Interviewer: How does a binder cover exposed hydrophobic side chains when charged ones lie all around them? That is the problem at this mostly helical site on a bacterial DUF1353 domain-containing protein.

The target is: MTPAGRTELPGIGVVVPLGRIKEICLAHGLSELWRKIEADPPPRPFKSDGCSLWFDAWEGTDLYPACFLHDLKYWAGRDDDDPAERLIADAELMIDVARAGEPRMAEIMFQGVRVGGHPVFRRSFSWGFGRR

The starting 79-residue minibinder is: QNKIDKAKKILKKLKEYAENGSPDADVTVVLDGDTVTVTVTHNGGVTTVTKEVDTGDPEEDWLENVLIAAATAIKKALQ

Structure prediction before any mutation:
């Protein structure tokens, strides 16, 4: 099963209310992520930058759904999370991009987020950006 | 020991993610010492990928390398 297409997800920069985040999480098999969000909602509203440093579409493949889910996981990150949680989210991005049909791009994107997503950088796309 | 148990738990989560996203896939991820083996059945085919990681690394680096190896193998198998 691949991630839902772009028409099923809010667009880039659209603030997504918690009720919609719940629907998205459950539709994508992310019930654990939803429980984390529900138990301790990030104070900042969620909006996706799409694939930020990468193309949202590559050679006819829409990569936005993979990037949306990855942004959501990062948004909900906590400073006291085990560092393995970010690694899991990044590996899930690689799987989602490969499943969409772009296995080489998947590895490139994985490597990029391993470097650029570290919370020490405190960027809008780093781990835990919904809580800063 | 505790490294291996933690890695197995994390690898189980990754397996469940891969299978949930591809419900006609059956993914087995095994960590045995320094060896990660991934077997995927998808569309009637079977793919097996084995990678070695260095258990002598610090725990944080070792766990990261195990997950990278497993994620890469799953990515390859689901192409």
């Amino acid at each position: 099963m691949t991630p839902a297409g772009r028409t099923e997800l809010p667009g880039i920069g659209v603030v997504v209310p918690l009720g919609r985040i719940k629907e998205i999480c459950l539709a994508h098999g992310l019930s654990e992520l939803w429980r984390k969000i529900e138990a301790d909602p990030p104070p900042r509203p969620f909006k996706s930058d799409g694939c930020s440093l990468w193309f949202d579409a590559w050679e006819g493949t829409d990569l936005y759904p993979a990037c949306f889910l990855h942004d959501l996981k990062y948004w909900a990150g906590r400073d006291d999370d085990d560092p393995a949680e970010r690694l899991i989210a990044d590996a899930e991005l690689m799987i989602d991009v490969a499943r969409a049909g772009e296995p080489r791009m998947a590895e490139i994107m994985f490597q990029g987020v391993r470097v650029g997503g570290h919370p020490v950088f405190r960027r809008s796309f780093s781990w835990g950006f919904g809580r800063r | 020991q505790n490294k291996i148990d933690k890695a197995k738990k994390i690898l189980k989560k990754l397996k469940e993610y891969a299978e949930n996203g591809s419900p006609d896939a059956d993914v087995t991820v095994v960590l045995d010492g320094d060896t990660v083996t991934v077997t995927v059945t998808h569309n009637g085919g079977v793919t097996t990928v084995t990678k070695e990681v260095d258990t002598g690394d610090p725990e944080e680096d070792w766990l990261e390398n195990v997950l990278i190896a497993a994620a890469t193998a799953i990515k390859k198998a689901l192409q």

Designer: Every structure here, like every gain, loss or tie, is a computational estimate rather than a measurement. Each variant changes the best binder so far, the template, and is compared with it.

Interviewer: Take Y17→F/K75→Y. On the binder's first helix, Y17 lies against target L30, E92, I95 and D96 and hydrogen-bonds to K73 and D96. On its second, K75 touches target M94, A98 and P103 and salt-bridges to E107.

Designer: The pair is expected to reduce affinity, and no reliable bound structure emerges. Phenylalanine lacks tyrosine's hydrogen-bonding hydroxyl, but either change could be responsible.

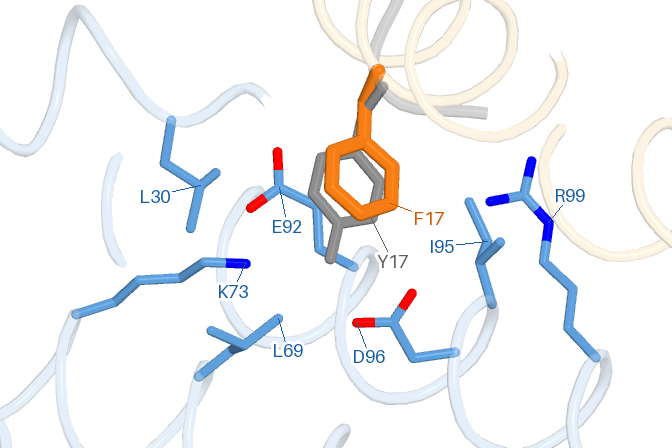
Y17→F, with the old side chain gray, the new one orange, and target residues including K73 and D96 blue. Dashes in these pictures mark polar contacts in a single prediction; the text follows the consensus of the predictions, so the two can differ.

Interviewer: And S22→Y/P23→I, in the loop after the first helix? S22 hydrogen-bonds to target R99, and P23 rests on target M1.

Designer: That comes out far behind in the prediction, with its placement uncertain. Added bulk or the loss of proline's rigidity may disturb the loop.

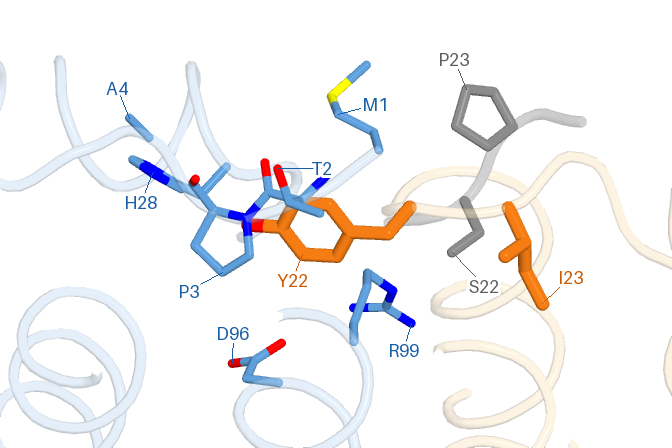
S22→Y/P23→I laid onto the template's pose, near target M1 and R99.

Interviewer: What about Y17→N/A71→L? Besides replacing the ring, it enlarges a second-helix alanine that touches target M94.

Designer: It is inferior by the score. With no dependable model of the complex, I cannot separate the two effects.

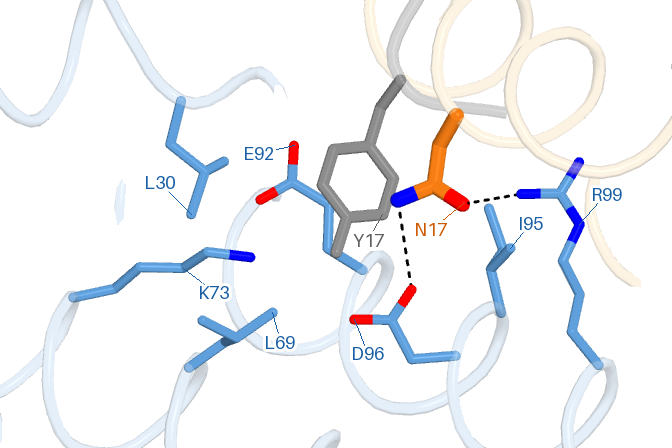
Y17→N beside target E92, I95 and D96.

Interviewer: Y17→K alone puts a positive charge where the ring meets target E92 and D96. What follows?

Designer: Predicted affinity falls, and the new contacts are unclear. A flexible lysine probably cannot replace the ring's packing, even beside acidic residues.

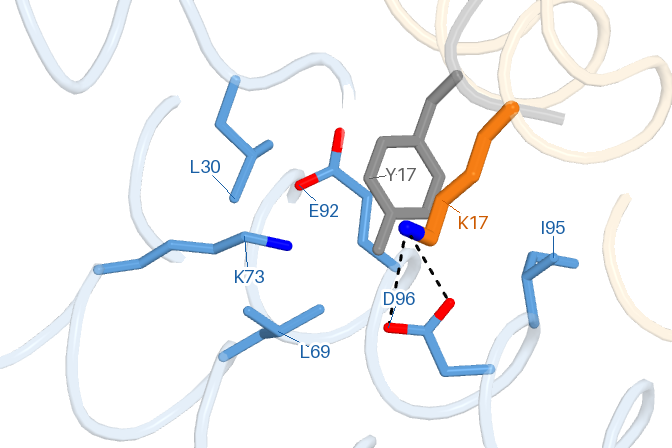
Y17→K with target K73, E92 and D96.

Interviewer: Consider E64→Y/K75→N. Second-helix E64 touches target L87 and pairs with R114, while K75 pairs with target E107.

Designer: This variant trails in the prediction and has no well-defined binding position. Both changes remove a salt-bridging charge, but neither can be singled out.

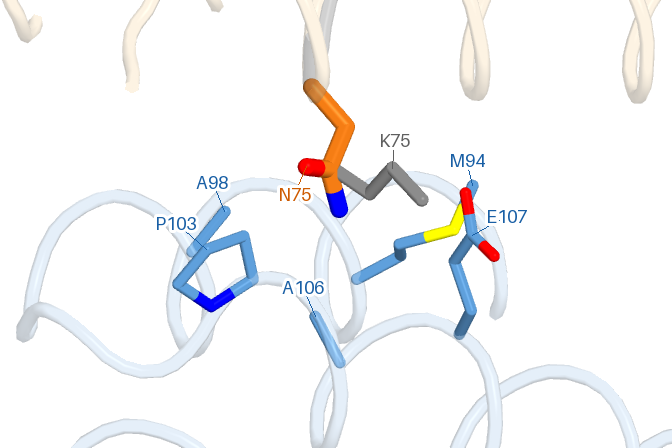
K75→N near target M94, A98 and E107.

Interviewer: How about Y17→A/E64→Y, replacing the ring against target I95 and the acid beside target R114?

Designer: Expected affinity drops. The geometry is unresolved, so lost packing and lost charge pairing are only plausible causes.

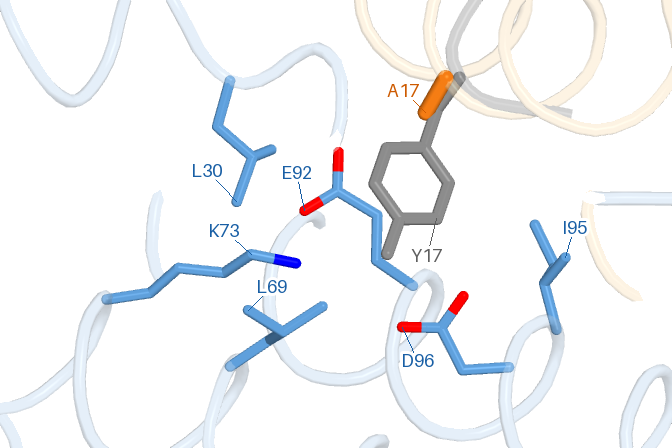
Y17→A facing target L30, I95 and D96.

Interviewer: And K13→L/Y17→K? First-helix K13 forms a salt bridge with target E32, one turn from that same ring.

Designer: By the score it is inferior, with no trustworthy contacts to read. Y17→K is unfavorable alone, so this says little about position 13.

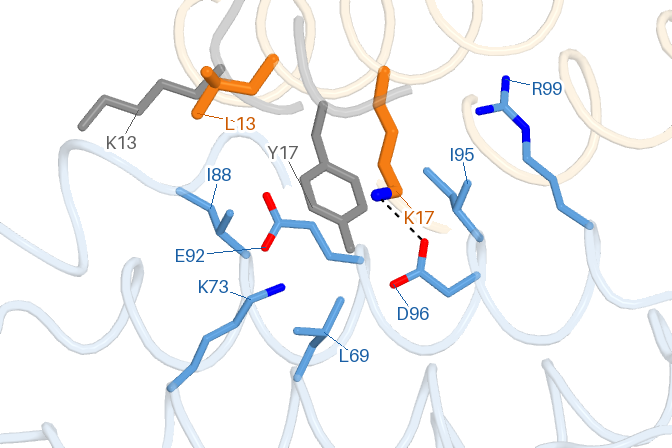
K13→L/Y17→K with target I88, E92 and D96.

Interviewer: What does P23→D do to the loop, where proline meets target M1?

Designer: It is expected to reduce affinity. The binder's placement is doubtful, though proline may help by holding the loop's shape.

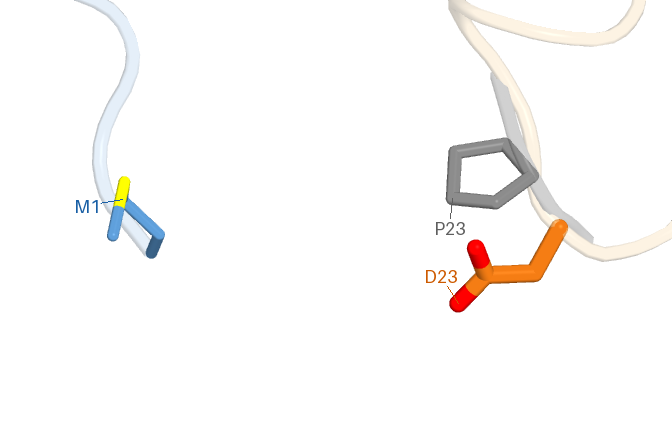
P23→D beside target M1.

Interviewer: K75→A trims the lysine that lies along target M94, A98 and P103 and pairs with E107. How does it fare?

Designer: It comes out ahead in the prediction and becomes the template. A75 only grazes target A98, so the contacts don't explain the gain. Perhaps accommodating a long, charged side chain costs more than its salt bridge returns.

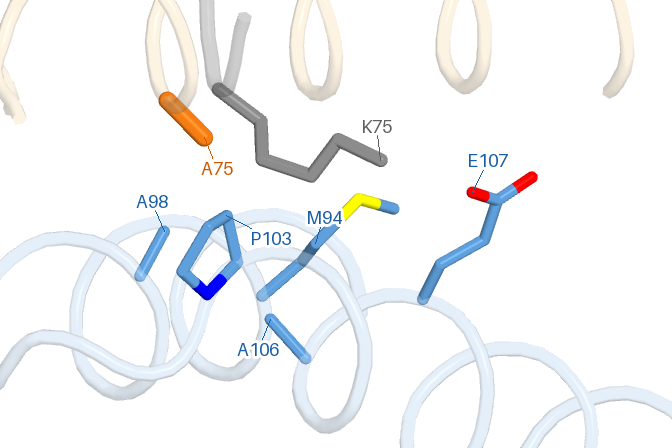
K75→A with target A98, P103 and E107.

Interviewer: What of A71→L by itself, at the alanine against target M94?

Designer: It is far inferior by the score, and no convincing complex forms in the model. Leucine probably needs more room than this close approach allows.

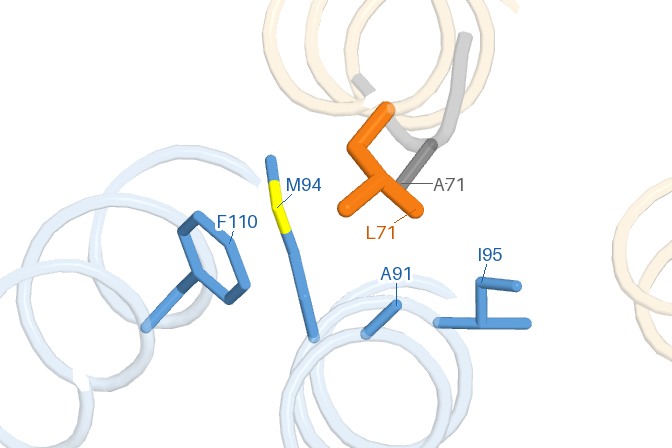
A71→L among target A91, M94, I95 and F110.

Interviewer: And L67→V? This second-helix leucine contacts target L87 and A91.

Designer: The change is expected to enhance affinity and is carried forward. V67 still meets L87, and binder L14 gains contact with target I95. A shorter hydrophobic side chain may let the helices settle together better.

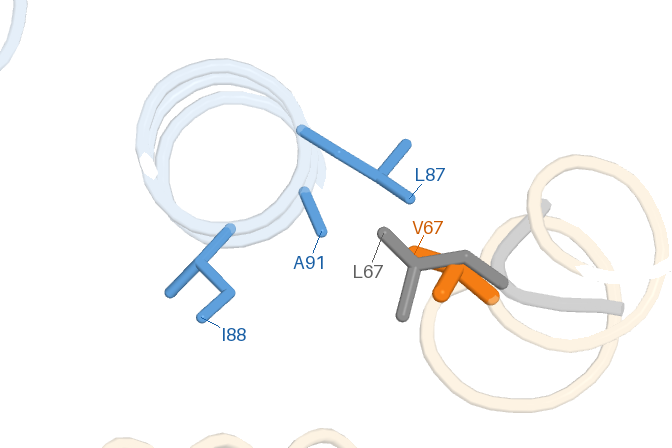
L67→V beside target L87, I88 and A91.

Interviewer: G21→L adds a side chain at the first helix's end, where glycine just brushes target R99. Does it matter?

Designer: The prediction is about level, so the template stays. L21 lies against R99 and binder I10 reaches target A84, but binder L14 and E64 lose target I95 and L87, respectively. These shifts may cancel.

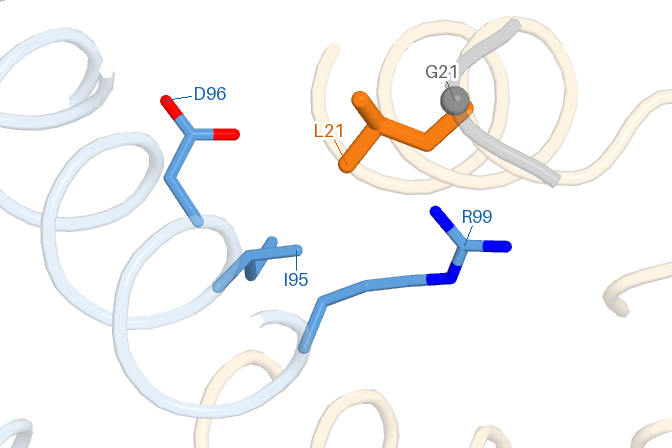
G21→L near target I95, D96 and R99.

Interviewer: What about Y17→H, where tyrosine spans target L30, E92 and I95 and bonds to K73 and D96?

Designer: It roughly ties by the score, and tyrosine stays. Histidine loses L30 and K73 but retains packing on E92, I95 and D96 and the hydrogen bond to D96. That suggests a hydrogen-bonding ring is what counts.

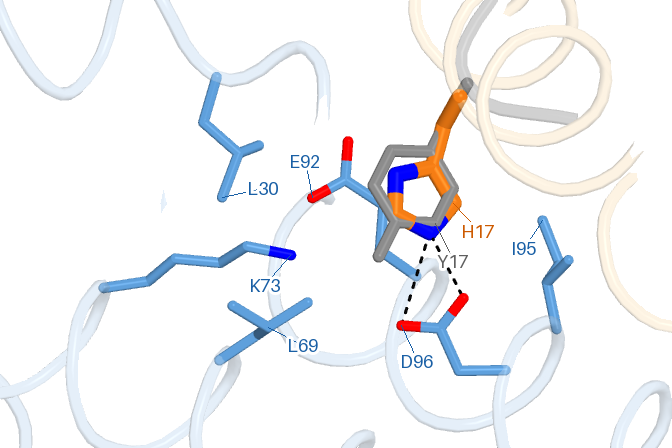
Y17→H with target E92, I95 and D96.

Interviewer: And A71→R, with that alanine now touching target M94 and I95?

Designer: It comes out behind in the prediction, although arginine contacts target A91, M94 and F110 and salt-bridges to E107. As with leucine, bulk seems costly here, and new contacts need not compensate.

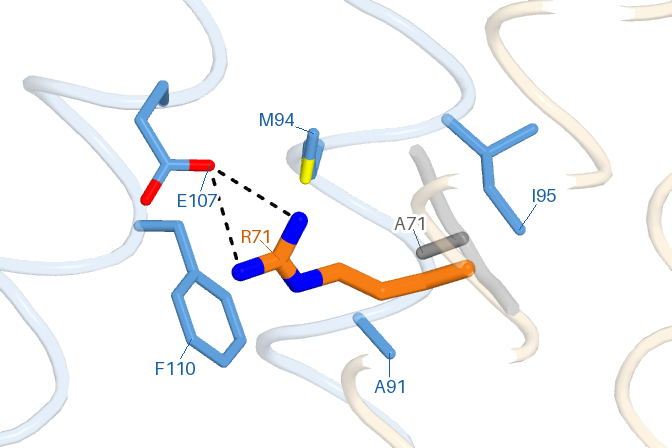
A71→R among target M94, E107 and F110.

Interviewer: How does N20→K/G21→L fare? These first-helix residues lightly touch target G29 and R99, respectively.

Designer: The pair is superior by the score and joins the template. K20 rests on G29 and hydrogen-bonds to its backbone, while L21 lies against R99. Binder E60 gains a salt bridge to target R114, though other contacts go, including binder K6 with target D82 and binder Y17 with target K73. Since G21→L alone is neutral, lysine probably contributes, perhaps only alongside leucine.

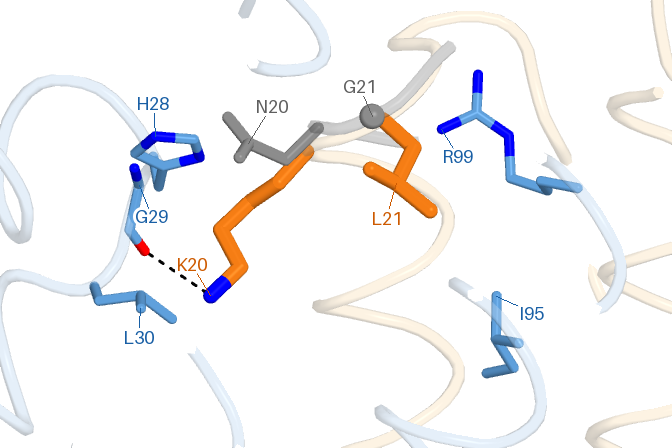
N20→K/G21→L with target G29 and R99.

Interviewer: Consider L14→H/E64→Q. First-helix L14 touches target A91, while E64 lies against target F110 and salt-bridges to R114.

Designer: This is expected to reduce affinity sharply. H14 shifts to target I88, Q64 only hydrogen-bonds to R114, binder E60 loses its salt bridge, and binder V67 loses target A91 and F110. Polarity in the hydrophobic patch, lost charge, or both could explain it.

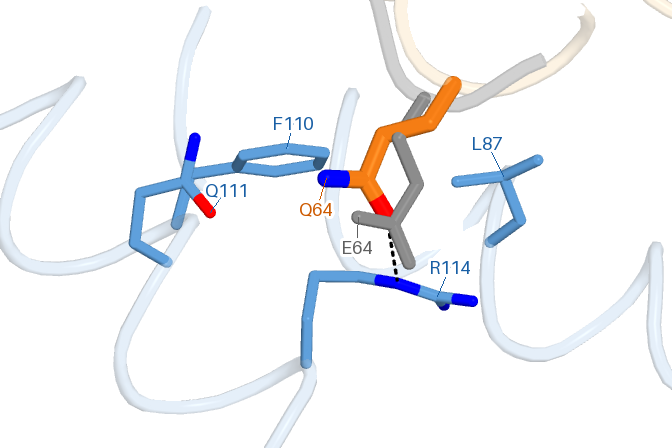
E64→Q near target F110 and R114.

Interviewer: And L78→A? This second-helix leucine makes a backbone hydrogen bond to target R99.

Designer: It falls far behind in the prediction. A78 has no lasting target contact, and binder E60 loses target R114, although binder L21 gains a backbone bond to R99. Alanine has the same backbone atoms, so leucine's side chain may hold the helix end in position.

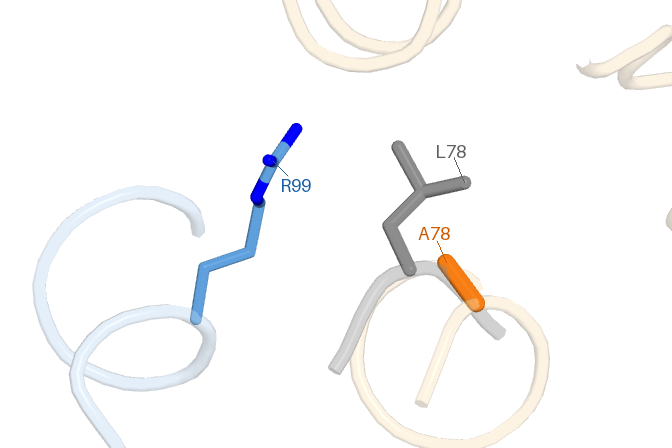
L78→A beside target R99.

Interviewer: Which design leads overall?

Designer: The one carrying N20→K/G21→L/L67→V/K75→A, which is far superior to the start by the score and has a confidently predicted interface.

Its sequence is: QNKIDKAKKILKKLKEYAEKLSPDADVTVVLDGDTVTVTVTHNGGVTTVTKEVDTGDPEEDWLENVVIAAATAIAKALQ

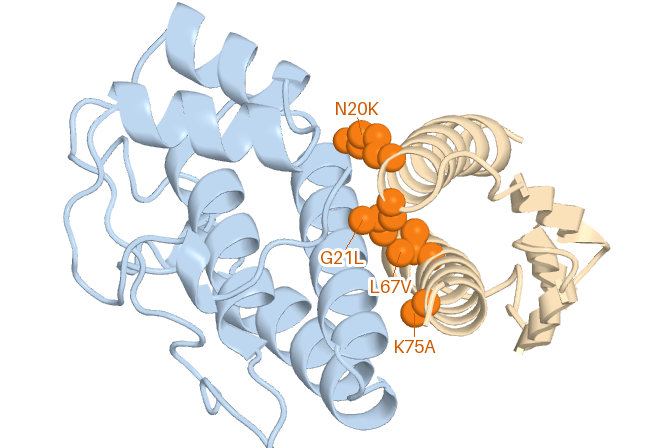
The final complex, with the target pale blue, the binder pale orange, and side chains differing from the start as orange spheres.

Interviewer: So what does this target want from a binder?

Designer: The predictions favor a closely fitted hydrophobic face. Binder I10, L14, V67, I68, A71 and I74 cover target A84, L87, I88, A91, M94, I95 and F110. On the second helix they prefer compact residues, valine at 67 and alanine at 71 and 75, but leucine at 78. Position 17 suits a ring that covers target I95 and hydrogen-bonds to D96, either tyrosine or histidine.

Around the rim, the favored design pairs K13 with target E32, K20 with the backbone of target G29, L21 with target R99, and E60 and E64 with target R114, though the individual value of those charges is unsettled. The predictions argue against bulk at 71, lysine at 17, aspartate at 23, trimming L78, and making 14 polar while neutralizing 64.